Researcher: What is the target, and where does the binder sit?

Modeller: The target is a bacterial thioredoxin. A nanobody is modelled against a patch of its helices, with neighbouring strands and loops. All structures and binding outcomes here are computed predictions, not assay measurements.

Researcher: The target sequence is: MMQAISETDFDEMLHRSEGLVLVDFWADWCGPCSSVGPVLEELAPSYEGQVDFYKVDADKNQQLMRAFGVKSIPTVLLLKPREGGADVVGQLVGSSPMPTYRALIERALNPPPTLMQRFLGLFGSRS

The starting nanobody, our first baseline, is: EVQLLESGGGLVQAGDSLRLSCAASGRTSSLLTMGWFRQAPGKEREFVAAINLIIGFTYYADSVKGRFTISRDNAKNTVYLQMNSLKPEDTAIYYCAASREGPITNSLSESDADYWGQGTQVTVSS

Modelled complex:
């Protein structure tokens, strides 16, 4: 079950995070949003300990939407916490099927190899 | 209406530090982002650093990352730019800027800024 967060607890959540953070911006009136939640709920167990999944009610958190430049929903952001904040390392606007969300997460967790790594046929080696 | 007042500029030697301040007054509750741009003679104004006033995220131009630190004091409606290890290339007029919108990217563009300060001169001699 995806945990809801708001403007008031967002900073504390980032400080506690040890991995990536996925945020689903949604609202009750948003028809396509109803298909995104269940897909993310099904996907989340595969990433326990690596990605924390949250949802944000767009109607109640308009300043948070403005802060990230989210202009439409559904929008999913993938954040990488860092010193001083977080980087947006992935974004999907509109509803998508599960493989698309999985690919977004996998790319962030396993960035494309360097030219040397591709030459050697290795993926996942990091320097 | 929002007014931005910079302070802390001056003349220093290479390797020295300076701290700039930008105090916001007026309808500051509408602001989402505050930051700094700089303009050297004969060059275009360029982004330096920004901070999101809602979620506290900070952003830096590559040229200053690791040397400059932006911070905020919400009680005083003020942002600070701590500039360490200054180089002659850092010589510029530094402008405080603020916007009512946050960027979707990791940087604040000049066109996103709704309010500007008058600028403060920073000169770094070799």
């Amino acid at each position: 079950m995806m945990q809801a967060i708001s403007e008031t607890d967002f900073d504390e959540m980032l400080h506690r995070s040890e991995g990536l953070v996925l945020v689903d911006f949604w609202a009750d009136w948003c028809g396509p949003c109803s298909s995104v939640g269940p897909v993310l709920e099904e996907l989340a167990p595969s990433y326990e300990g690596q990605v924390d999944f949250y949802k944000v009610d767009a109607d109640k958190n308009q300043q948070l939407m403005r802060a990230f430049g989210v202009k439409s929903i559904p929008t999913v952001l993938l954040l990488k916490p860092r010193e001083g904040g977080a980087d947006v390392v992935g974004q999907l606007v509109g509803s998508s099927p599960m493989p698309t969300y999985r690919a977004l997460i996998e790319r962030a967790l396993n960035p494309p190899p360097t030219l040397m790594q591709r030459f050697l046929g290795l993926f996942g080696s990091r320097s | 209406e929002v007014q931005l007042l910079e302070s802390g500029g001056g003349l220093v030697q290479a390797g020295d530090s300076l701290r700039l301040s930008c105090a916001a007054s007026g309808r500051t509750s509408s602001l989402l982002t505050m930051g700094w741009f700089r303009q050297a003679p004969g060059k275009e104004r360029e982004f330096v650093a920004a901070i999101n006033l809602i979620i506290g995220f900070t952003y830096y131009a590559d040229s200053v990352k690791g040397r400059f630190t932006i911070s905020r004091d919400n009680a005083k409606n003020t942002v600070y730019l701590q500039m360490n290890s200054l180089k002659p290339e850092d010589t510029a007029i530094y402008y405080c800027a603020a916007s009512r919108e946050g960027p979707i990217t990791n940087s604040l563009s000049e066109s996103d800024a709704d309010y500007w300060g008058q600028g403060t001169q920073v000169t770094v001699s070799s």

Numbering runs sequentially along each chain, without an antibody scheme, and mutations are always in the binder. Take N52→Q, G56→D and P103→G. In CDR2, N52 grazes target A67 and G56 grazes target G84; in CDR3, P103 brushes target A67, F68 and G69. Does this design outperform the baseline?

Modeller: No, it is predicted to underperform badly, with no reliable placement on the target. Larger side chains may crowd CDR2, but the three effects cannot be separated.

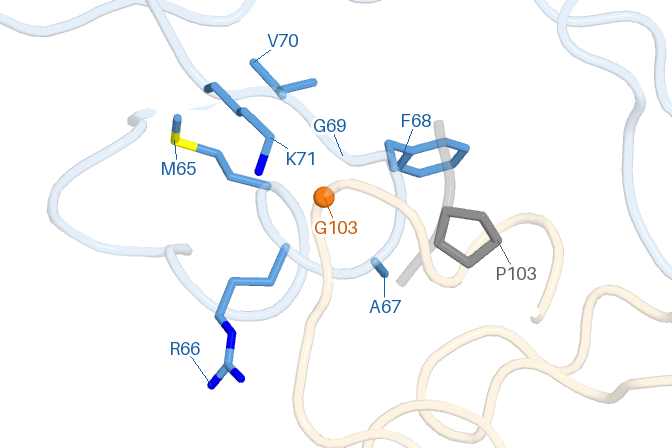
P103→G near target R66, A67, F68 and G69, with the old side chain gray, the new one orange and target residues blue. In every panel, a dashed line is a polar contact in that particular model; the description keeps to bonds found in a majority of the models.

Researcher: S30 in CDR1 skims target R66, while I54 in CDR2 rests against target Q63 and A67. Would S30→R with I54→Q disrupt binding?

Modeller: Yes, predicted binding is severely disrupted, and no convincing complex forms. Glutamine may suit that helix surface less than nonpolar isoleucine, and arginine could repel target R66.

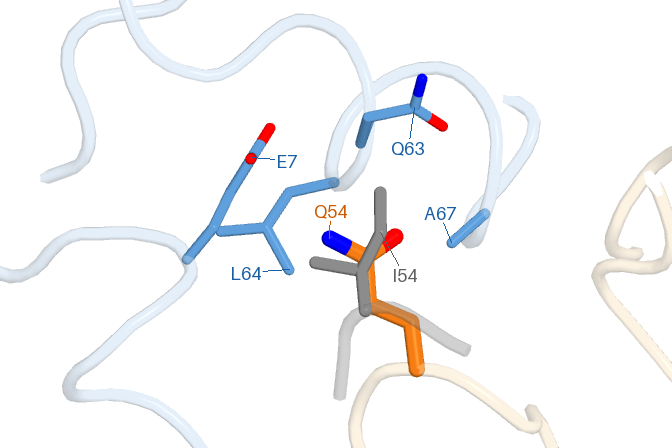
I54→Q beside target Q63, L64 and A67.

Researcher: Consider R100→V, P103→L and N106→G. R100's backbone hydrogen-bonds to target R66, P103 has its light contacts, and N106 brushes target A86, D87 and V88. Would switching improve our binder?

Modeller: No, it is a lateral change in predicted binding, so the baseline stays. None of the new residues keeps a steady contact, suggesting that the original contacts contribute little.

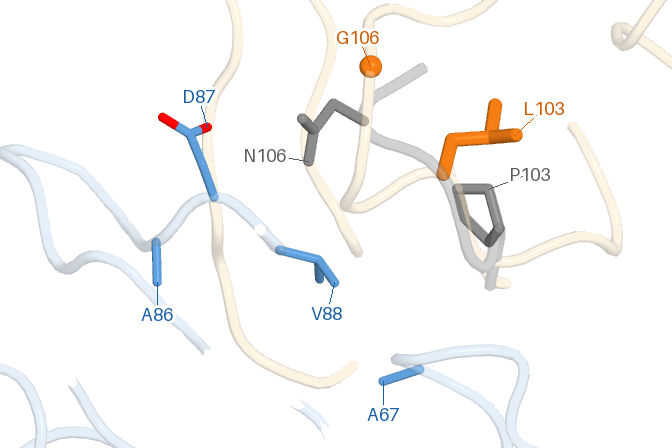
N106→G and P103→L with target A67, A86, D87 and V88.

Researcher: Is binding enhanced by I54→S and G56→H, replacing the isoleucine against target Q63 and A67 and the glycine near target G84?

Modeller: No, predicted binding is greatly diminished, leaving no trustworthy pose. Serine offers less nonpolar surface, and histidine may not fit where glycine does.

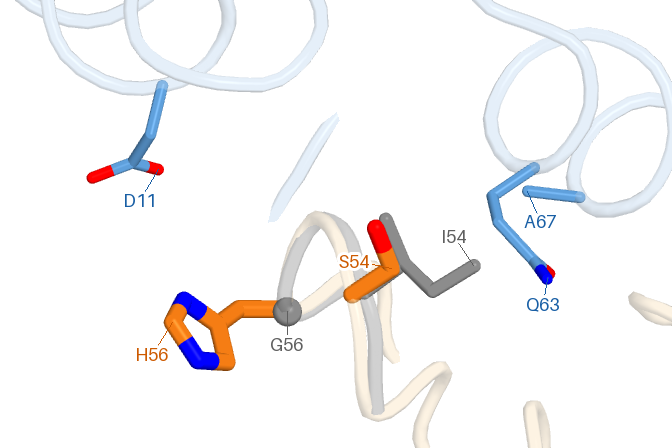
I54→S and G56→H with target D11, Q63 and A67.

Researcher: F57 in CDR2 nestles among target L14, F68, G85 and A86, while P103 only skims the surface. Which way does binding move with F57→L and P103→Q?

Modeller: Sharply downward in the prediction, with the binder's position unresolved. Leucine is hydrophobic, but may not cover what the flat ring covers.

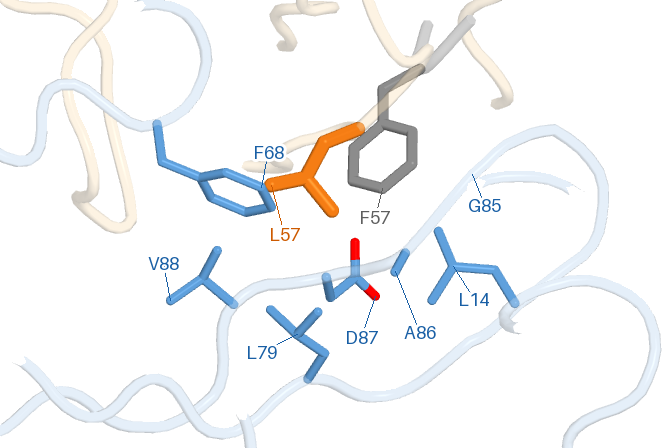
F57→L among target L14, F68, G85 and A86.

Researcher: T58 hydrogen-bonds to target R82 and G84, and R100 to target R66. Does a design with T58→L and R100→Q beat the baseline?

Modeller: No, predicted performance is on par, and neither mutation is kept. Both positions retain their backbone hydrogen bonds, which probably explains the tolerance. Threonine's side-chain bond to target G84 disappears at no evident cost.

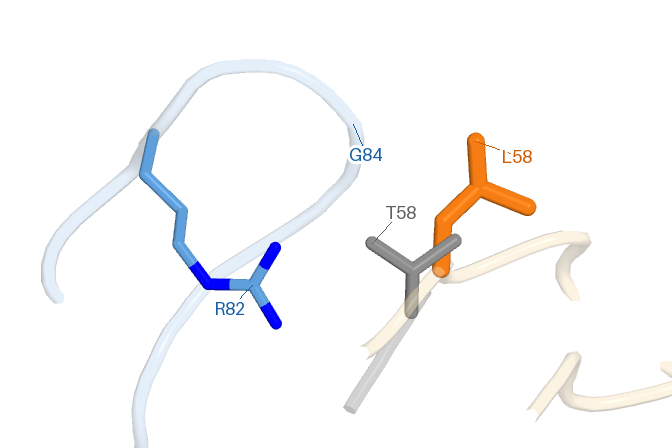
T58→L beside target R82 and G84.

Researcher: I55 lies against target A67 and F68, and F57 shares that F68 contact. Would I55→M with F57→Y disrupt binding?

Modeller: Yes, modelled binding suffers greatly, and no dependable pose emerges. Tyrosine's hydroxyl may be hard to bury here, or flexible methionine may fit less snugly than isoleucine.

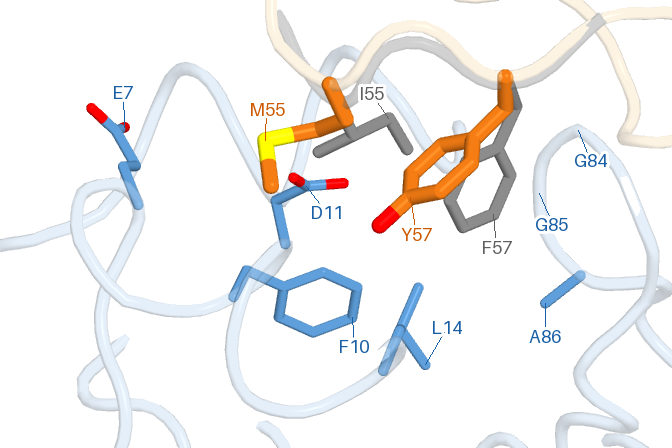
F57→Y and I55→M with target F10, L14, G85 and A86.

Researcher: Take I55→G, R100→M and I104→G. I55 meets target A67 and F68, R100 bonds to target R66, and I104 in CDR3 covers target F68, G69 and Q91. Would this swap be an improvement?

Modeller: No, a major predicted setback, without a credible complex. The glycines remove side chains flanking target F68, plausibly exposing hydrophobic surface and loosening both loops.

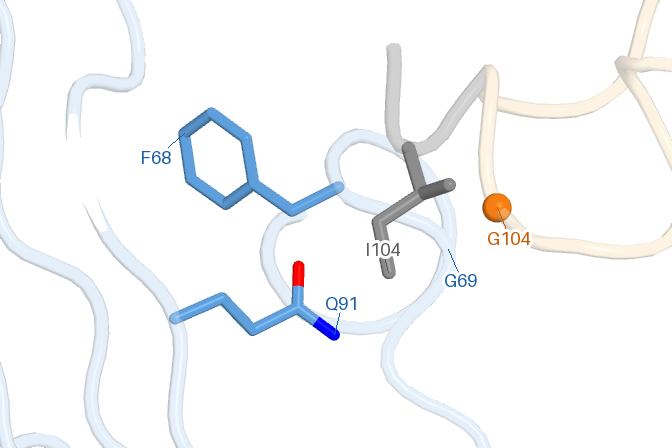
I104→G beside target F68, G69 and Q91.

Researcher: F57→I and P103→L replace the ring against target L14 and F68 and the proline grazing target A67 to G69. Is binding enhanced?

Modeller: No, it is predicted to be much diminished, and the pose is uncertain. Because P103→L is tolerated in an earlier combination, suspicion falls on losing the ring.

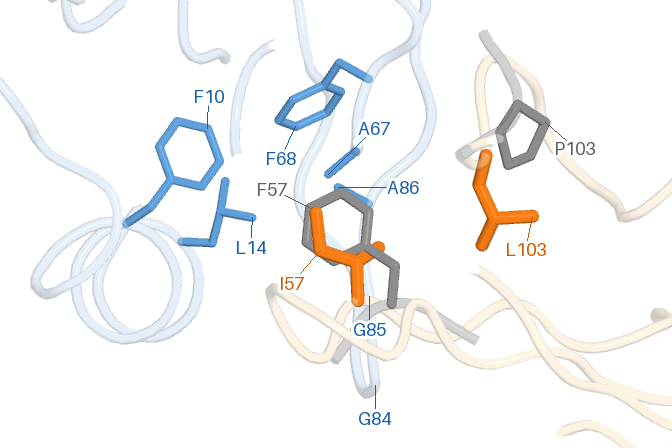
F57→I and P103→L with target L14, A67, F68 and A86.

Researcher: What direction does binding take with S30→W, F57→T and N106→Y? S30 and N106 lightly touch the target around R66 and D87 respectively, while F57 sits against target L14 and F68.

Modeller: Computed binding deteriorates steeply, with no settled placement. Small, polar threonine seems a poor substitute for phenylalanine, though either bulky addition could also interfere.

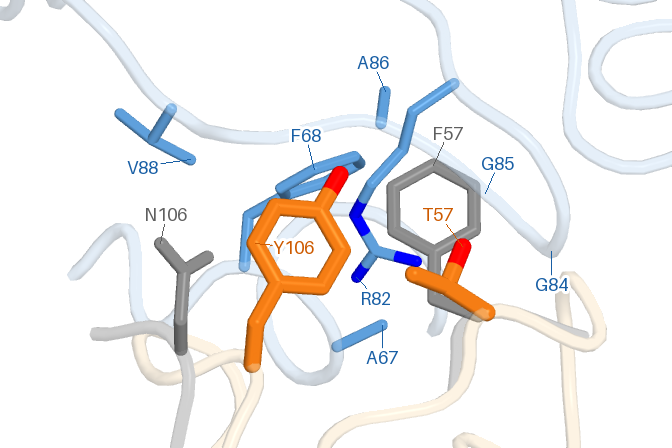
F57→T and N106→Y with target F68, G85, A86 and V88.

Researcher: I104 covers target F68, G69 and Q91, and N106 skims target A86 to V88. Is it fair to say that I104→Q with N106→L outperforms the baseline?

Modeller: No, it falls far short in predicted binding. There is no reliable pose to show whether one mutation or the pairing is responsible. The starting design remains the baseline.

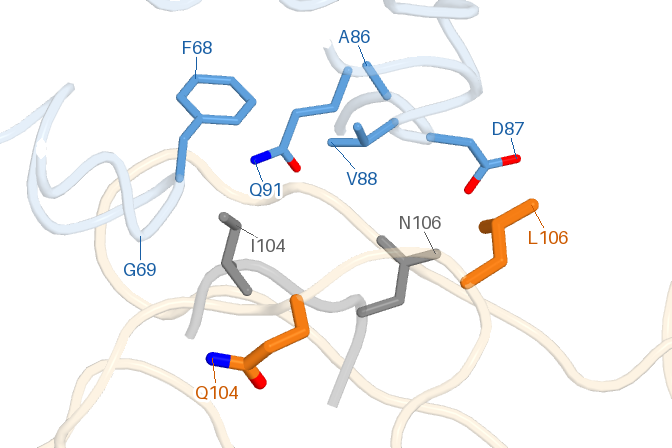
I104→Q and N106→L with target F68, G69, V88 and Q91.

Researcher: T33 in CDR1 has no stable target contact. Would T33→I disrupt binding when paired with I104→Q, again replacing the isoleucine over target F68, G69 and Q91?

Modeller: No, the pair enhances predicted binding and enters the baseline. Q104 hydrogen-bonds to the backbone of target G69 and rests against Q91, so its amide appears to find a polar partner. I33 makes no steady contact, leaving its contribution unexplained. The contrast with the previous design suggests that the accompanying mutation matters.

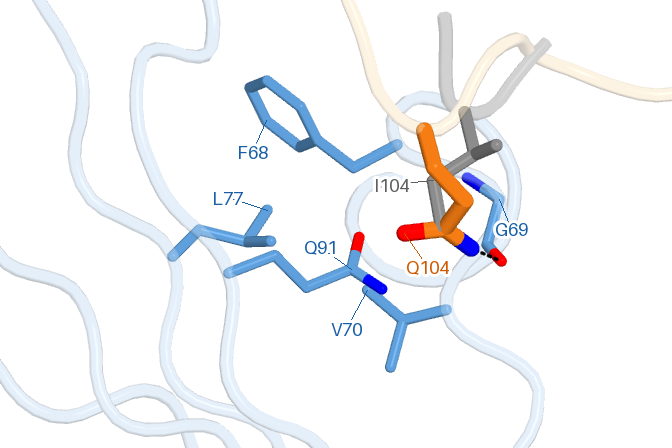
I104→Q beside target F68, G69, V70 and Q91.

Researcher: Now L32→V, G102→I and Q104→L. L32 leans on target R66 and A67, G102 grazes target A67 and G69, and Q104 has the contacts just described. Would switching improve on the new baseline?

Modeller: Yes, a predicted improvement, and all three carry forward. V32 still meets target R66, I102 brushes target R66 through G69, and L104 lies against target G69, V70 and Q91. Added nonpolar contact may outweigh the lost hydrogen bond, but no single mutation can be credited.

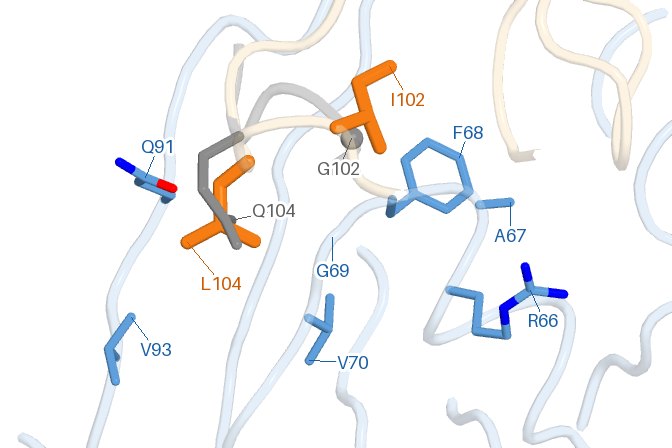
Q104→L and G102→I with target F68, G69, V70 and Q91.

Researcher: E101 forms a salt bridge with target K71, P103 now just grazes target F68, and D112 has no steady contact. Is binding enhanced by E101→D, P103→G and D112→E?

Modeller: Yes, predicted binding is enhanced, making this the baseline. D101 keeps the salt bridge, G103 and E112 make no lasting contact, and binder S29 gains a backbone hydrogen bond to target R66. A shorter acid and a flexible glycine might let the loops settle differently, though the contacts do not establish the cause.

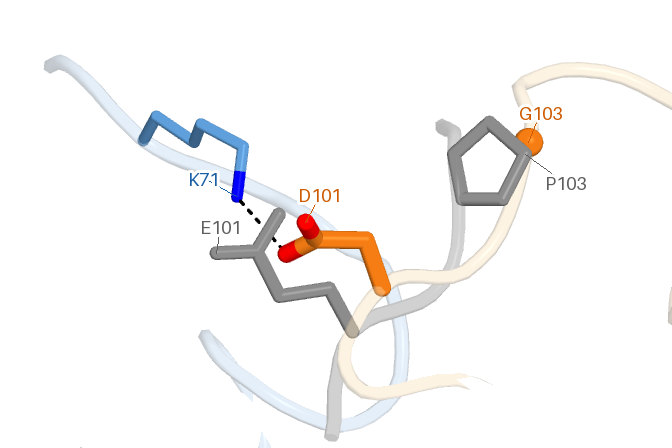
E101→D and P103→G with target K71.

Researcher: L31 brushes target R66, T105 brushes target V88, and F57 still sits among target L14, F68, G85 and A86. Which way does binding go with L31→Y, F57→T and T105→F?

Modeller: Far downward in the prediction, with no believable pose, so none is kept. Losing F57 is again a plausible cause, although the new aromatic residues could clash.

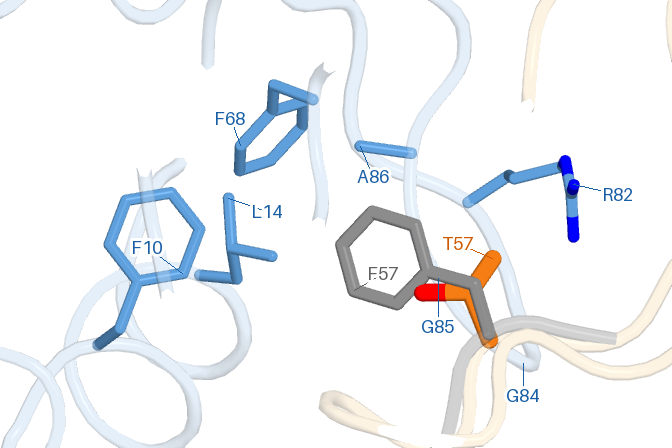
F57→T among target L14, F68, G85 and A86.

Researcher: Which design is best overall?

Modeller: The one carrying L32→V, T33→I, E101→D, G102→I, P103→G, I104→L and D112→E. Its predicted binding is far better than the starting design's, and its interface is modelled with confidence. Its sequence is: EVQLLESGGGLVQAGDSLRLSCAASGRTSSLVIMGWFRQAPGKEREFVAAINLIIGFTYYADSVKGRFTISRDNAKNTVYLQMNSLKPEDTAIYYCAASRDIGLTNSLSESEADYWGQGTQVTVSS

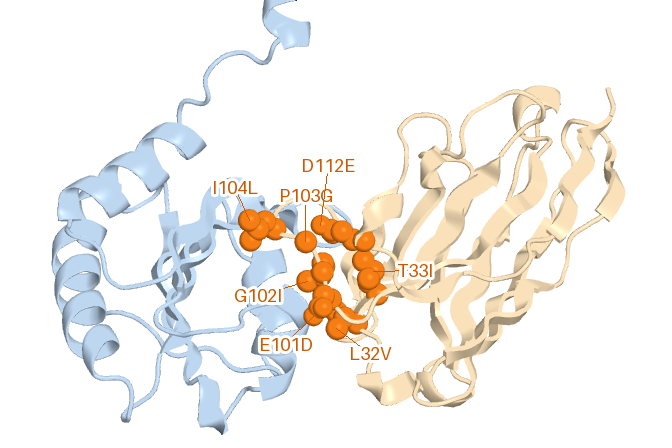
The final complex, with the target pale blue, the binder pale orange and side chains that differ from the start as orange spheres.

Researcher: What does this target want from a binder?

Modeller: The predictions favor hydrophobic cover around target A67 and F68. CDR2 supplies branched I54 and I55, plus the F57 ring, which also reaches target L14, G85 and A86. In the final CDR3, nonpolar I102 rests on target F68 and L104 on target Q91, though glutamine can also serve at 104.

Around that core, the favored design has an acid at 101 facing target K71 and a hydrogen bond from N52 to the backbone of target A67. The backbones of S29 and S30 bond to target R66, and that of T58 to target R82 and G84. Positions 58, 100 and 103 appear to allow some variety.

The predictions argue against replacing F57, enlarging G56, or making I54 and I55 small or polar. Each of those warnings is an inference from designs carrying several mutations at once.